The target is a putative beta-lactamase-inhibitor-like PepSY-like domain-containing protein from Sphingobacterium.

Target sequence: MNRKTILSACLLTLSTMGAFAQDIPQSQVPAVVVNSFQQKFPKAKGVDWELKAGLYEAEFETGLFGTDHEVWIQSNGKIVRHKEALAKNDLPKAVMAKMKRDFPGYRIEDVKRISEEQKITYAFEVKSRTEEWKLVVDPNGNVLAKRRD

Starting minibinder sequence: GIEDLLKDTLNFVDDDDKDVNDYDYQDELLDYAEDVMSAYKKQFESLNKEELKLIKKVLKKMRDRFKKIKKKSKRQKKVLKMVERYIKITEKAL

Structure prediction before any mutation:
């Protein structure tokens, strides 16, 4: 898919630009951002770039089994946020124990590890037949955010 | 270990009396699929040919059960795609 076709759609139909304009080609990403990304994730595969709210977002996979990642990078090349998909069995034991106590019988789904500077948190969903919650917890299982889904 | 997980998963997916459209069945299928894939990923480089053949069999049976679900949730569709990817990886490893 060439860039001219995407740009033409964005210029002609502004009301639909969001569906096609979320991706940008790497040639539009500052070299310092691409370099910082490649230094940290030299084995990234299937890299898709977006520009959102002044940050460059890279979505990509790593490893043979295709672990999903999202990173946010400032225009100066500083990586400010990293989301990495996890299996629920990779959650810290303290988090699993807390969820078992506070959400007995709920399913844990869509687990991600979030790294922001020096802070690690975990985001996931807890689901029963009647309730769905989105949680953000620290590595000890303390609930930092809880939202109805 | 992974051998016990694979045996338990086979017993689950081979149970002909279970309705794939039952929500409790579907939740257990997701749990087994996620556990098998997590264990397989962690142990991939240490598995012998017989273990890889068994994992492929288990993965294919789970794939077939997911495919029979009439109206799949978003999570079930994502897990099915992952199971299909893991089957391809296993076939290349054999």
């Amino acid at each position: 898919m060439n860039r001219k076709t995407i740009l033409s759609a964005c210029l002609l139909t502004l009301s639909t630009m969001g569906a096609f304009a979320q991706d940008i080609p790497q040639s539009q990403v500052p070299a310092v951002v691409v370099n910082s990304f490649q230094q940290k994730f030299p084995k990234a595969k299937g890299v898709d770039w977006e520009l959102k709210a002044g940050l460059y977002e890279a979505e990509f996979e790593t490893g043979l089994f295709g672990t999903d990642h999202e990173v946010w990078i400032q225009s100066n090349g500083k990586i400010v946020r990293h989301k990495e998909a996890l299996a629920k069995n990779d959650l810290p034991k303290a988090v699993m124990a807390k969820m078992k106590r506070d959400f007995p019988g709920y399913r844990i789904e869509d687990v991600k590890r979030i790294s922001e500077e020096q802070k690690i948190t975990y985001a996931f969903e807890v689901k029963s037949r009647t309730e769905e919650w989105k949680l953000v917890v620290d590595p000890n299982g303390n609930v930092l955010a809880k939202r109805r889904d | 270990g992974i051998e016990d997980l694979l045996k338990d998963t086979l017993n689950f997916v081979d149970d002909d009396d279970k309705d794939v459209n039952d929500y409790d069945y579907q939740d257990e299928l997701l749990d087994y699929a996620e556990d098998v894939m997590s264990a397989y990923k962690k142990q991939f480089e240490s598995l012998n040919k017989e273990e890889l053949k068994l994992i492929k069999k288990v993965l294919k049976k789970m794939r077939d059960r997911f495919k029979k679900i009439k109206k799949k949730s978003k999570r079930q569709k994502k897990v099915l795609k992952m199971v299909e990817r893991y089957i391809k990886i296993t076939e290349k490893a054999l």

All structures and outcomes described here are computed predictions, and none has been measured.

## Variant 1: D27L

Under D27L, the predicted affinity stays about level with that of the starting design. Binder Asp27, in helix 2, forms salt bridges with target Arg107 and Arg129, and also packs against Arg107 and makes a backbone hydrogen bond to it. Leucine retains only the packing, which suggests that the charge is dispensable. The starting design remains the best design so far.

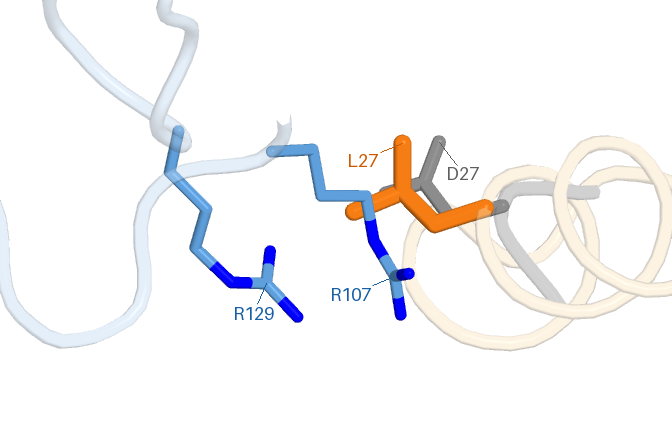
D27L beside target Arg107 and Arg129, with the old side chain in gray, the new one in orange and target residues in blue. Each close-up shows one of several predicted models, with close polar atoms joined by dashes; the text goes by what most predictions agree on, which may be fewer bonds.

## Variant 2: G1S

G1S seems not to matter for predicted binding. The binder's first residue lies in a loop, where neither glycine nor serine makes a lasting contact with the target. The substitution is not kept.

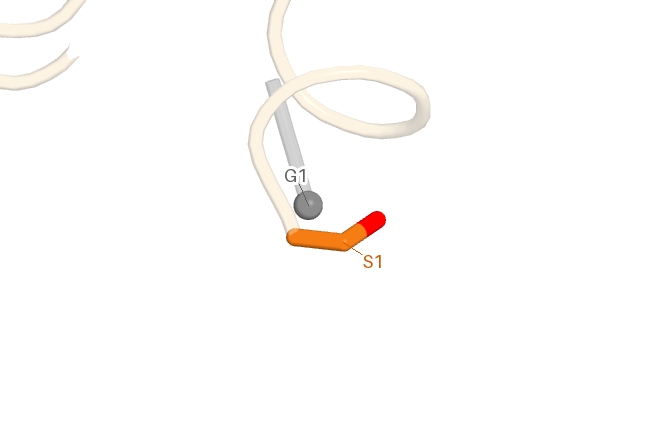
G1S, with no target residue near enough to be drawn.

## Variant 3: I89F

Should I89F be made, recognition of the target is expected to deteriorate sharply. Binder Ile89, in helix 4, rests against the target loop residues Leu64 and Phe65. With phenylalanine, the binder cannot be placed reliably, possibly because the ring is too bulky for this hydrophobic contact. Ile89 stays.

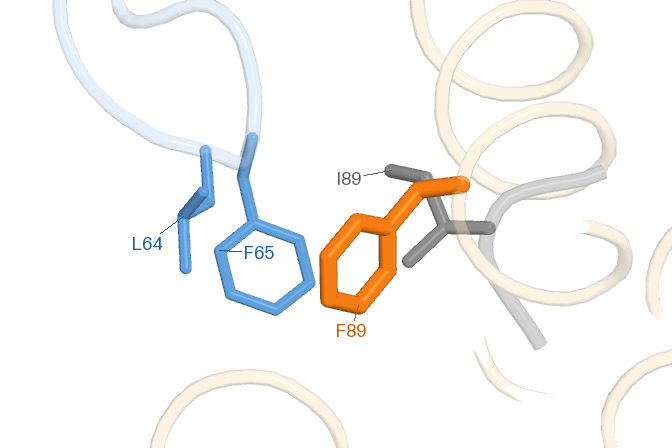
I89F with target Leu64 and Phe65.

## Variant 4: E34D/K41L

The effect of E34D/K41L on predicted binding, judged against the best design so far, is a large reduction. In binder helix 2, Glu34 grazes target Lys88 and Arg107, while Lys41 lies against target Phe65 and hydrogen-bonds to Thr67. The variant has no dependable bound arrangement, and the loss cannot be assigned to either substitution. Both are dropped.

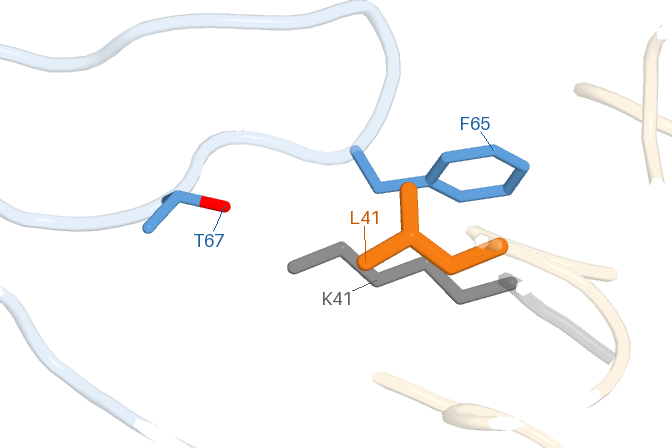
K41L with target Phe65 and Thr67.

## Variant 5: I89L

The sequence containing I89L is predicted to bind far more loosely. The packing of binder Ile89 against target Leu64 and Phe65 gives way to an uncertain placement. Leucine matches isoleucine in size but branches farther from the backbone, so shape appears to matter here as well as hydrophobicity. Ile89 again stays.

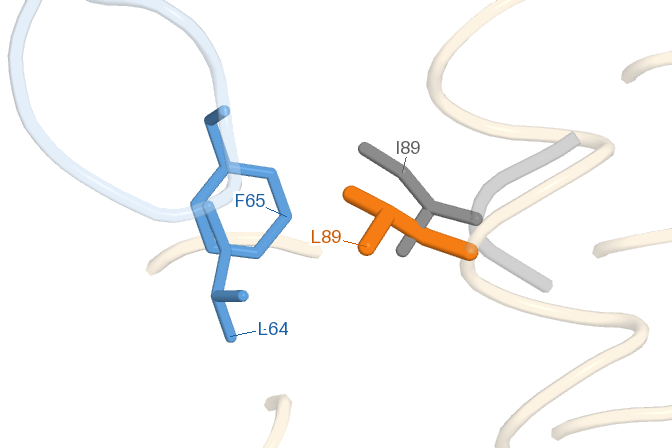
I89L with target Leu64 and Phe65.

## Variant 6: Y86F

Under Y86F, the modelled affinity hardly moves. Either ring at this helix 4 position packs against target Phe65, suggesting that the hydroxyl adds little. The hydrogen bond from binder Lys41 to target Thr67 disappears without evident cost. The substitution is not adopted.

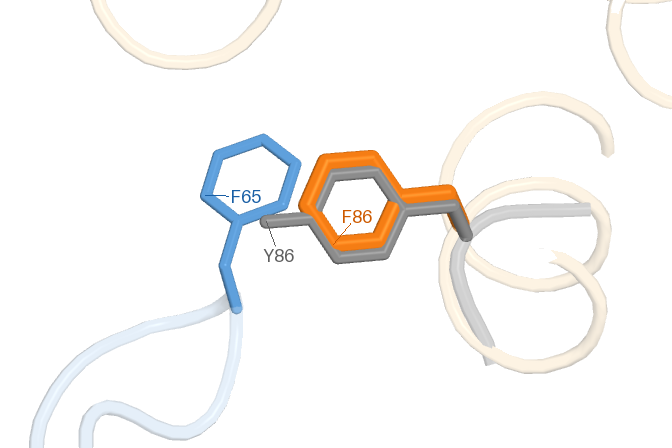
Y86F with target Phe65.

## Variant 7: S38V/K42N

S38V/K42N seems to hurt predicted binding severely. In binder helix 2, Ser38 lightly brushes target Ala87 and Asn89, and Lys42 forms a salt bridge with target Asp90. No trustworthy complex emerges for the variant. Added bulk at position 38 or lost charge at position 42 could be responsible, and neither substitution is kept.

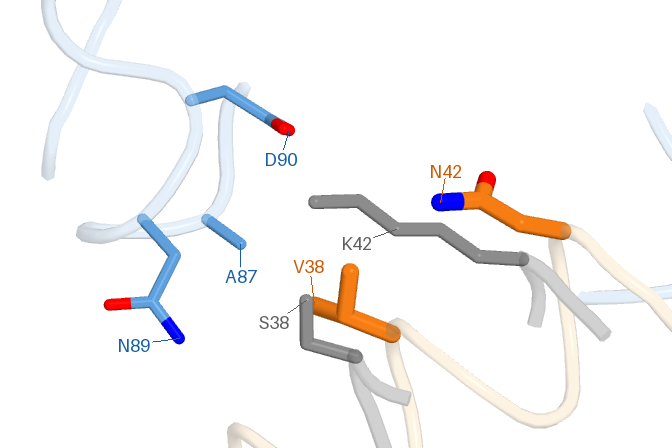
S38V/K42N with target Ala87, Asn89 and Asp90.

## Variant 8: S38V

Should S38V be made alone, recognition is expected to deteriorate sharply. The binder's placement is uncertain even with Lys42 intact, so valine suffices for a large loss, while the effect of K42N remains unknown. The light contact of serine with target Ala87 and Asn89 may mark a space too tight for a branched side chain. Ser38 is retained.

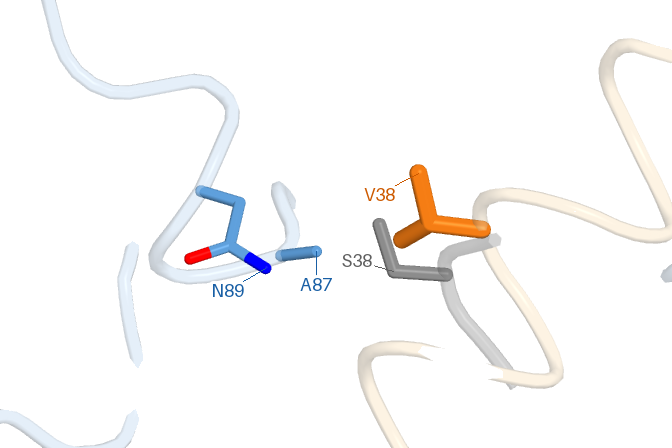
S38V with target Ala87 and Asn89.

## Variant 9: Y23D/R75F

The effect of Y23D/R75F on computed binding, relative to the best design so far, is a reduction. Binder Tyr23, in helix 2, just reaches target Arg129, and binder Arg75, in helix 4, leans on target Glu109. The variant's own contacts are too uncertain to explain the loss or to separate the substitutions. Both are discarded.

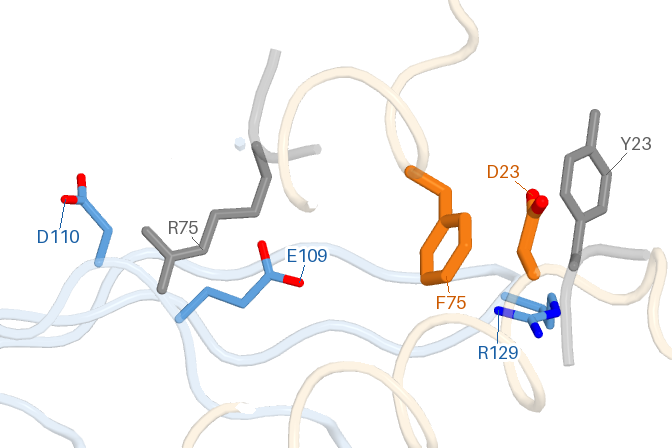
Y23D/R75F laid onto the earlier design's pose, with target Glu109, Asp110 and Arg129.

## Variant 10: E34W

The sequence containing E34W is predicted to bind much more loosely. Binder Glu34 has only marginal contact with target Lys88 and Arg107, yet tryptophan leaves no reliable binding mode. A large, uncharged ring may fit poorly beside these basic residues. The starting design still stands.

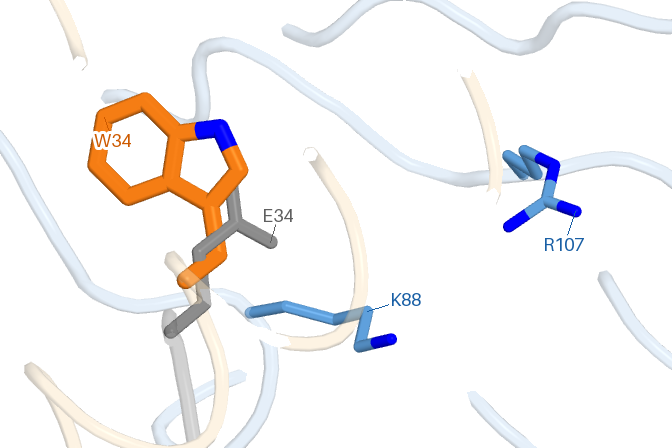
E34W with target Lys88 and Arg107.

## Variant 11: D27F

Under D27F, the predicted affinity moves upward. Phenylalanine gives up the aspartate's salt bridges and backbone hydrogen bond but still packs against target Arg107, and binder Tyr23 gains a hydrogen bond to the backbone of target Arg129. Since leucine is neutral here, removing the charge is unlikely to be the whole explanation. An aromatic face may suit the flat, cationic end of arginine better. D27F is carried forward.

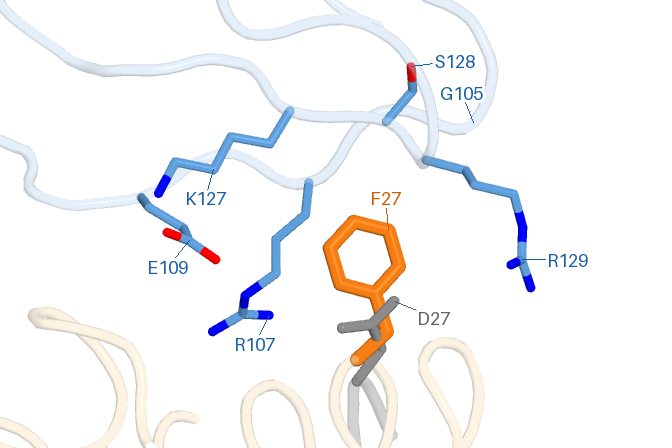
D27F with target Gly105, Arg107, Glu109, Lys127, Ser128 and Arg129.

## Variant 12: Y23E

Added to the D27F design, Y23E seems to hurt predicted binding. Binder Tyr23 lies against target Ser128 and Arg129 and hydrogen-bonds to the latter's backbone. Glutamate trades these contacts for a salt bridge with Arg129, while binder Phe27 picks up packing against Ser128. The charge pair apparently does not make up for the tyrosine's fit along this loop, and Tyr23 stays.

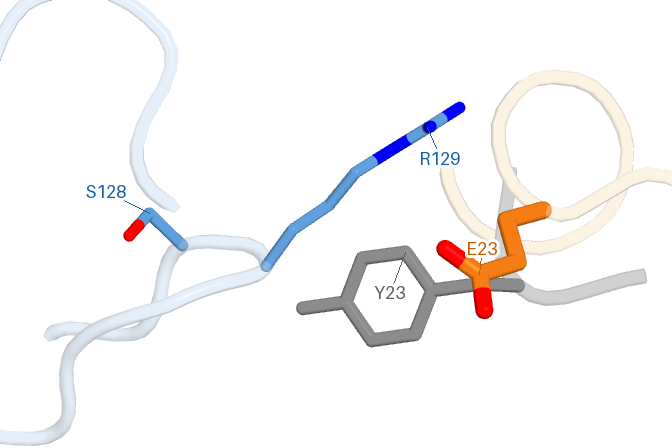
Y23E with target Ser128 and Arg129.

## Variant 13: K41G

Should K41G be made, recognition is expected to continue essentially unaltered. Glycine loses the lysine's hydrogen bond to target Thr67 and only skims Phe65. That side chain thus seems dispensable, so its lost contacts are an unlikely explanation for the E34D/K41L result. K41G is not kept.

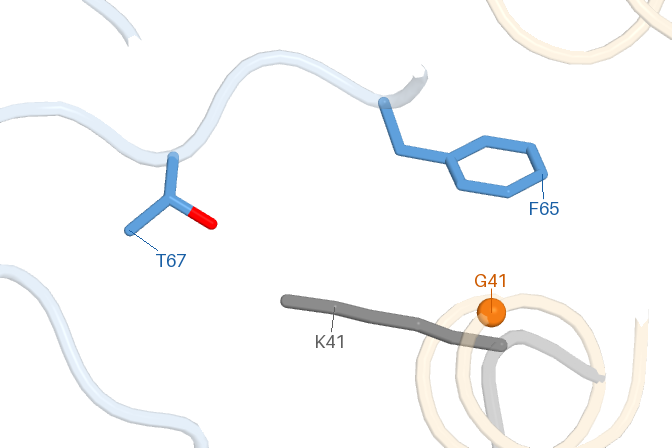
K41G with target Phe65 and Thr67.

## Variant 14: D31T

The effect of D31T on modelled binding, judged against the best design so far, is neutral. Binder Asp31, in helix 2, forms salt bridges with target Lys88 and Arg107, whereas threonine hydrogen-bonds to Arg107. A new salt bridge from binder Asp35 to Lys88 may compensate, although binder Arg75 also comes near the like-charged Arg107. Asp31 is retained.

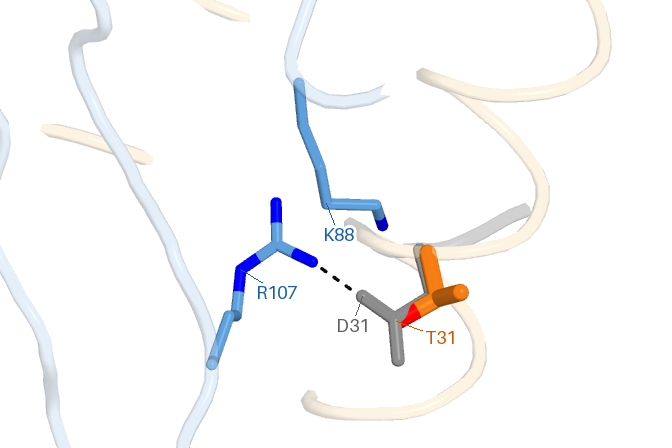
D31T with target Lys88 and Arg107.

## Variant 15: Q76I/I89V

The sequence containing Q76I/I89V is predicted to bind more tightly. Binder position 76, in helix 4, has no persistent target contact before or after. Val89 preserves the packing against target Leu64 and Phe65 and, unlike leucine or phenylalanine, shares isoleucine's beta branch, which may be why it is tolerated. Binder Arg75 comes close to target Arg107, a potentially repulsive pairing. These contacts do not explain the gain, and neither substitution can be credited alone. Both are carried forward with D27F.

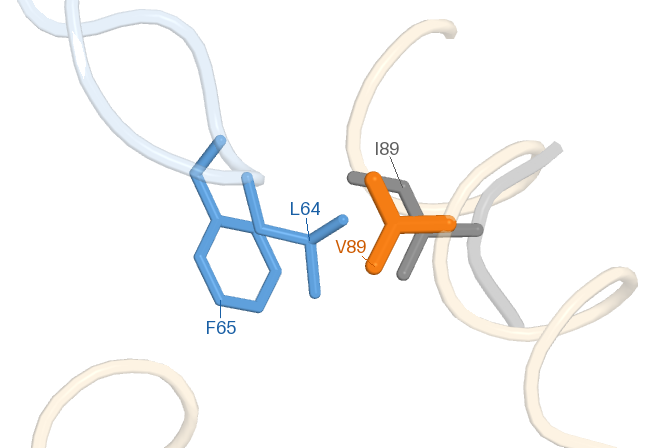
I89V with target Leu64 and Phe65.

## Variant 16: R75Y

Under R75Y, the predicted affinity moves strongly upward. Binder Arg75 packs against target Glu109 but sits near the positive Arg107. Tyrosine removes that charge and lies across both Glu109 and Asp110. Elsewhere, binder Tyr23 gains packing against target Ser128, and binder Glu34 gains a salt bridge with target Lys88.

Relief of repulsion and broader packing plausibly both contribute. Together with Y23E, this hints that the loss under Y23D/R75F arises at position 23, although R75F is never tested alone. R75Y joins the best design so far.

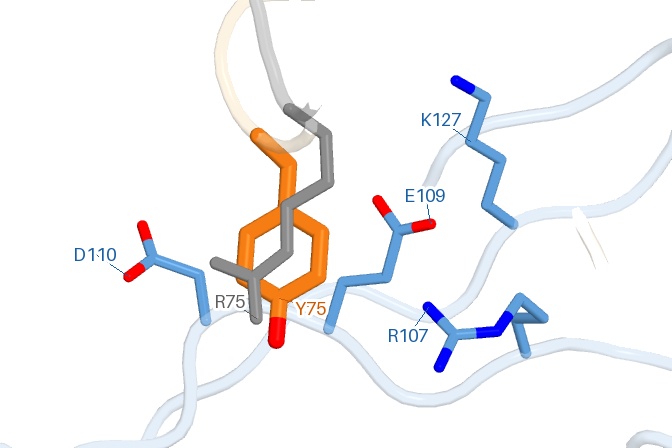
R75Y with target Arg107, Glu109, Asp110 and Lys127.

## Variant 17: L30R

L30R seems to hurt predicted binding greatly. Binder Leu30, in helix 2, packs against target Arg107, whereas arginine forms a salt bridge with target Glu109. Binder Phe27 loses its packing against target Tyr106, and the salt bridges from binder Asp31 to target Arg107 and from binder Glu34 to target Lys88 disappear. A long, positive side chain beside Arg107 probably disrupts the surrounding network. Leu30 stays.

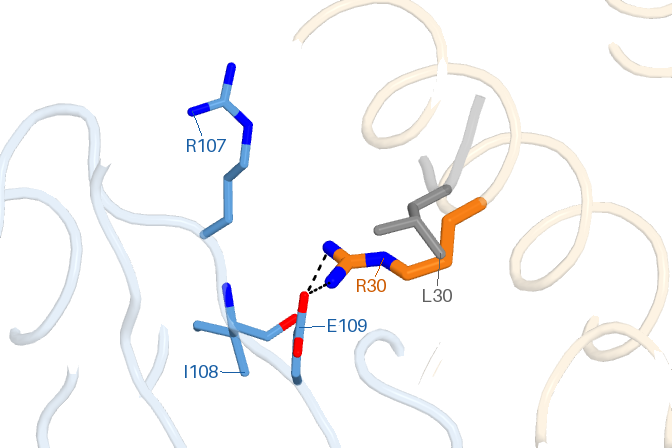
L30R with target Arg107, Ile108 and Glu109.

## Variant 18: E34D

Should E34D be made, recognition is expected to remain much the same. Aspartate keeps the salt bridges to target Lys88 and Arg107 and adds packing against Lys88, so either acid seems to serve. This points toward the leucine as the problem in E34D/K41L, though the surrounding sequence differs between those variants. E34D is not adopted.

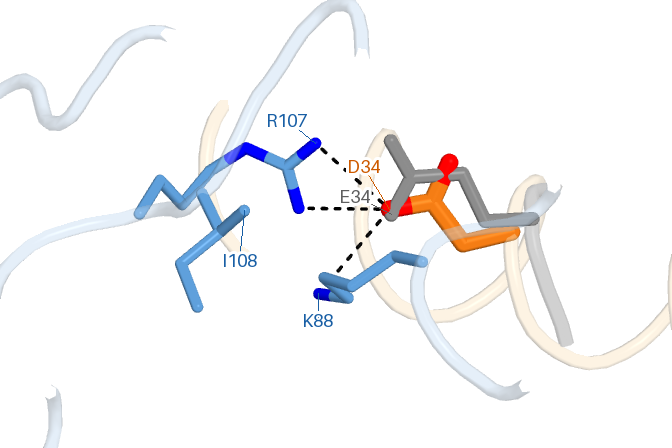
E34D with target Lys88, Arg107 and Ile108.

## Final design

The best design overall is variant 16, which carries D27F/R75Y/Q76I/I89V. It is predicted to bind far better than the starting design, and its interface is modelled with confidence.

Final sequence: GIEDLLKDTLNFVDDDDKDVNDYDYQFELLDYAEDVMSAYKKQFESLNKEELKLIKKVLKKMRDRFKKIKKKSKYIKKVLKMVERYIKVTEKAL

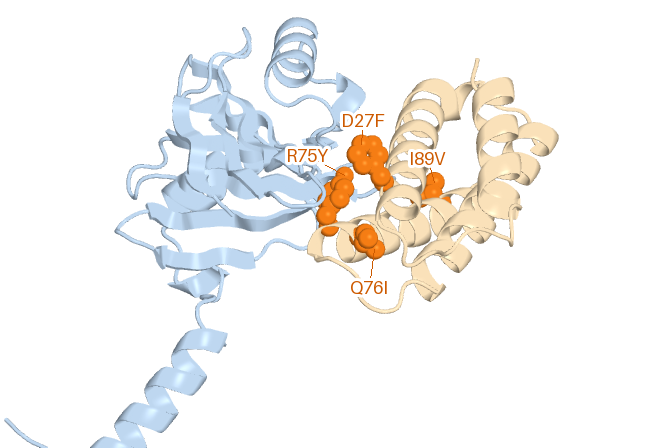
The final complex, with the target in pale blue, the binder in pale orange and the side chains of D27F/R75Y/Q76I/I89V as orange spheres.

## What the predictions favor

Around target Arg107, the predictions favor nonpolar packing bordered by acids. Binder Phe27 and Leu30 lie against this arginine, while Asp31 and an acid at position 34 pair with it and with target Lys88; threonine is also tolerated at position 31. Tyrosine is favored at binder position 23, along target Ser128 and Arg129, and at position 75, across target Glu109 and Asp110. Although this surface is highly charged, aromatic side chains at positions 23, 27 and 75 fare better than the charged ones they are directly compared with.

At target Leu64 and Phe65, the modelled interface is a hydrophobic cluster of binder Tyr40, Phe44, Tyr86 and Val89. Position 86 accepts tyrosine or phenylalanine, and position 89 appears to need a beta-branched residue such as isoleucine or valine. Positions 40 and 44 are untested.

The predictions argue against leucine or phenylalanine at binder position 89, arginine at 30 or 75, and an acid at 23. They also disfavor valine at 38 and tryptophan at 34, where light contact in the starting design does not appear to mean room for a larger side chain.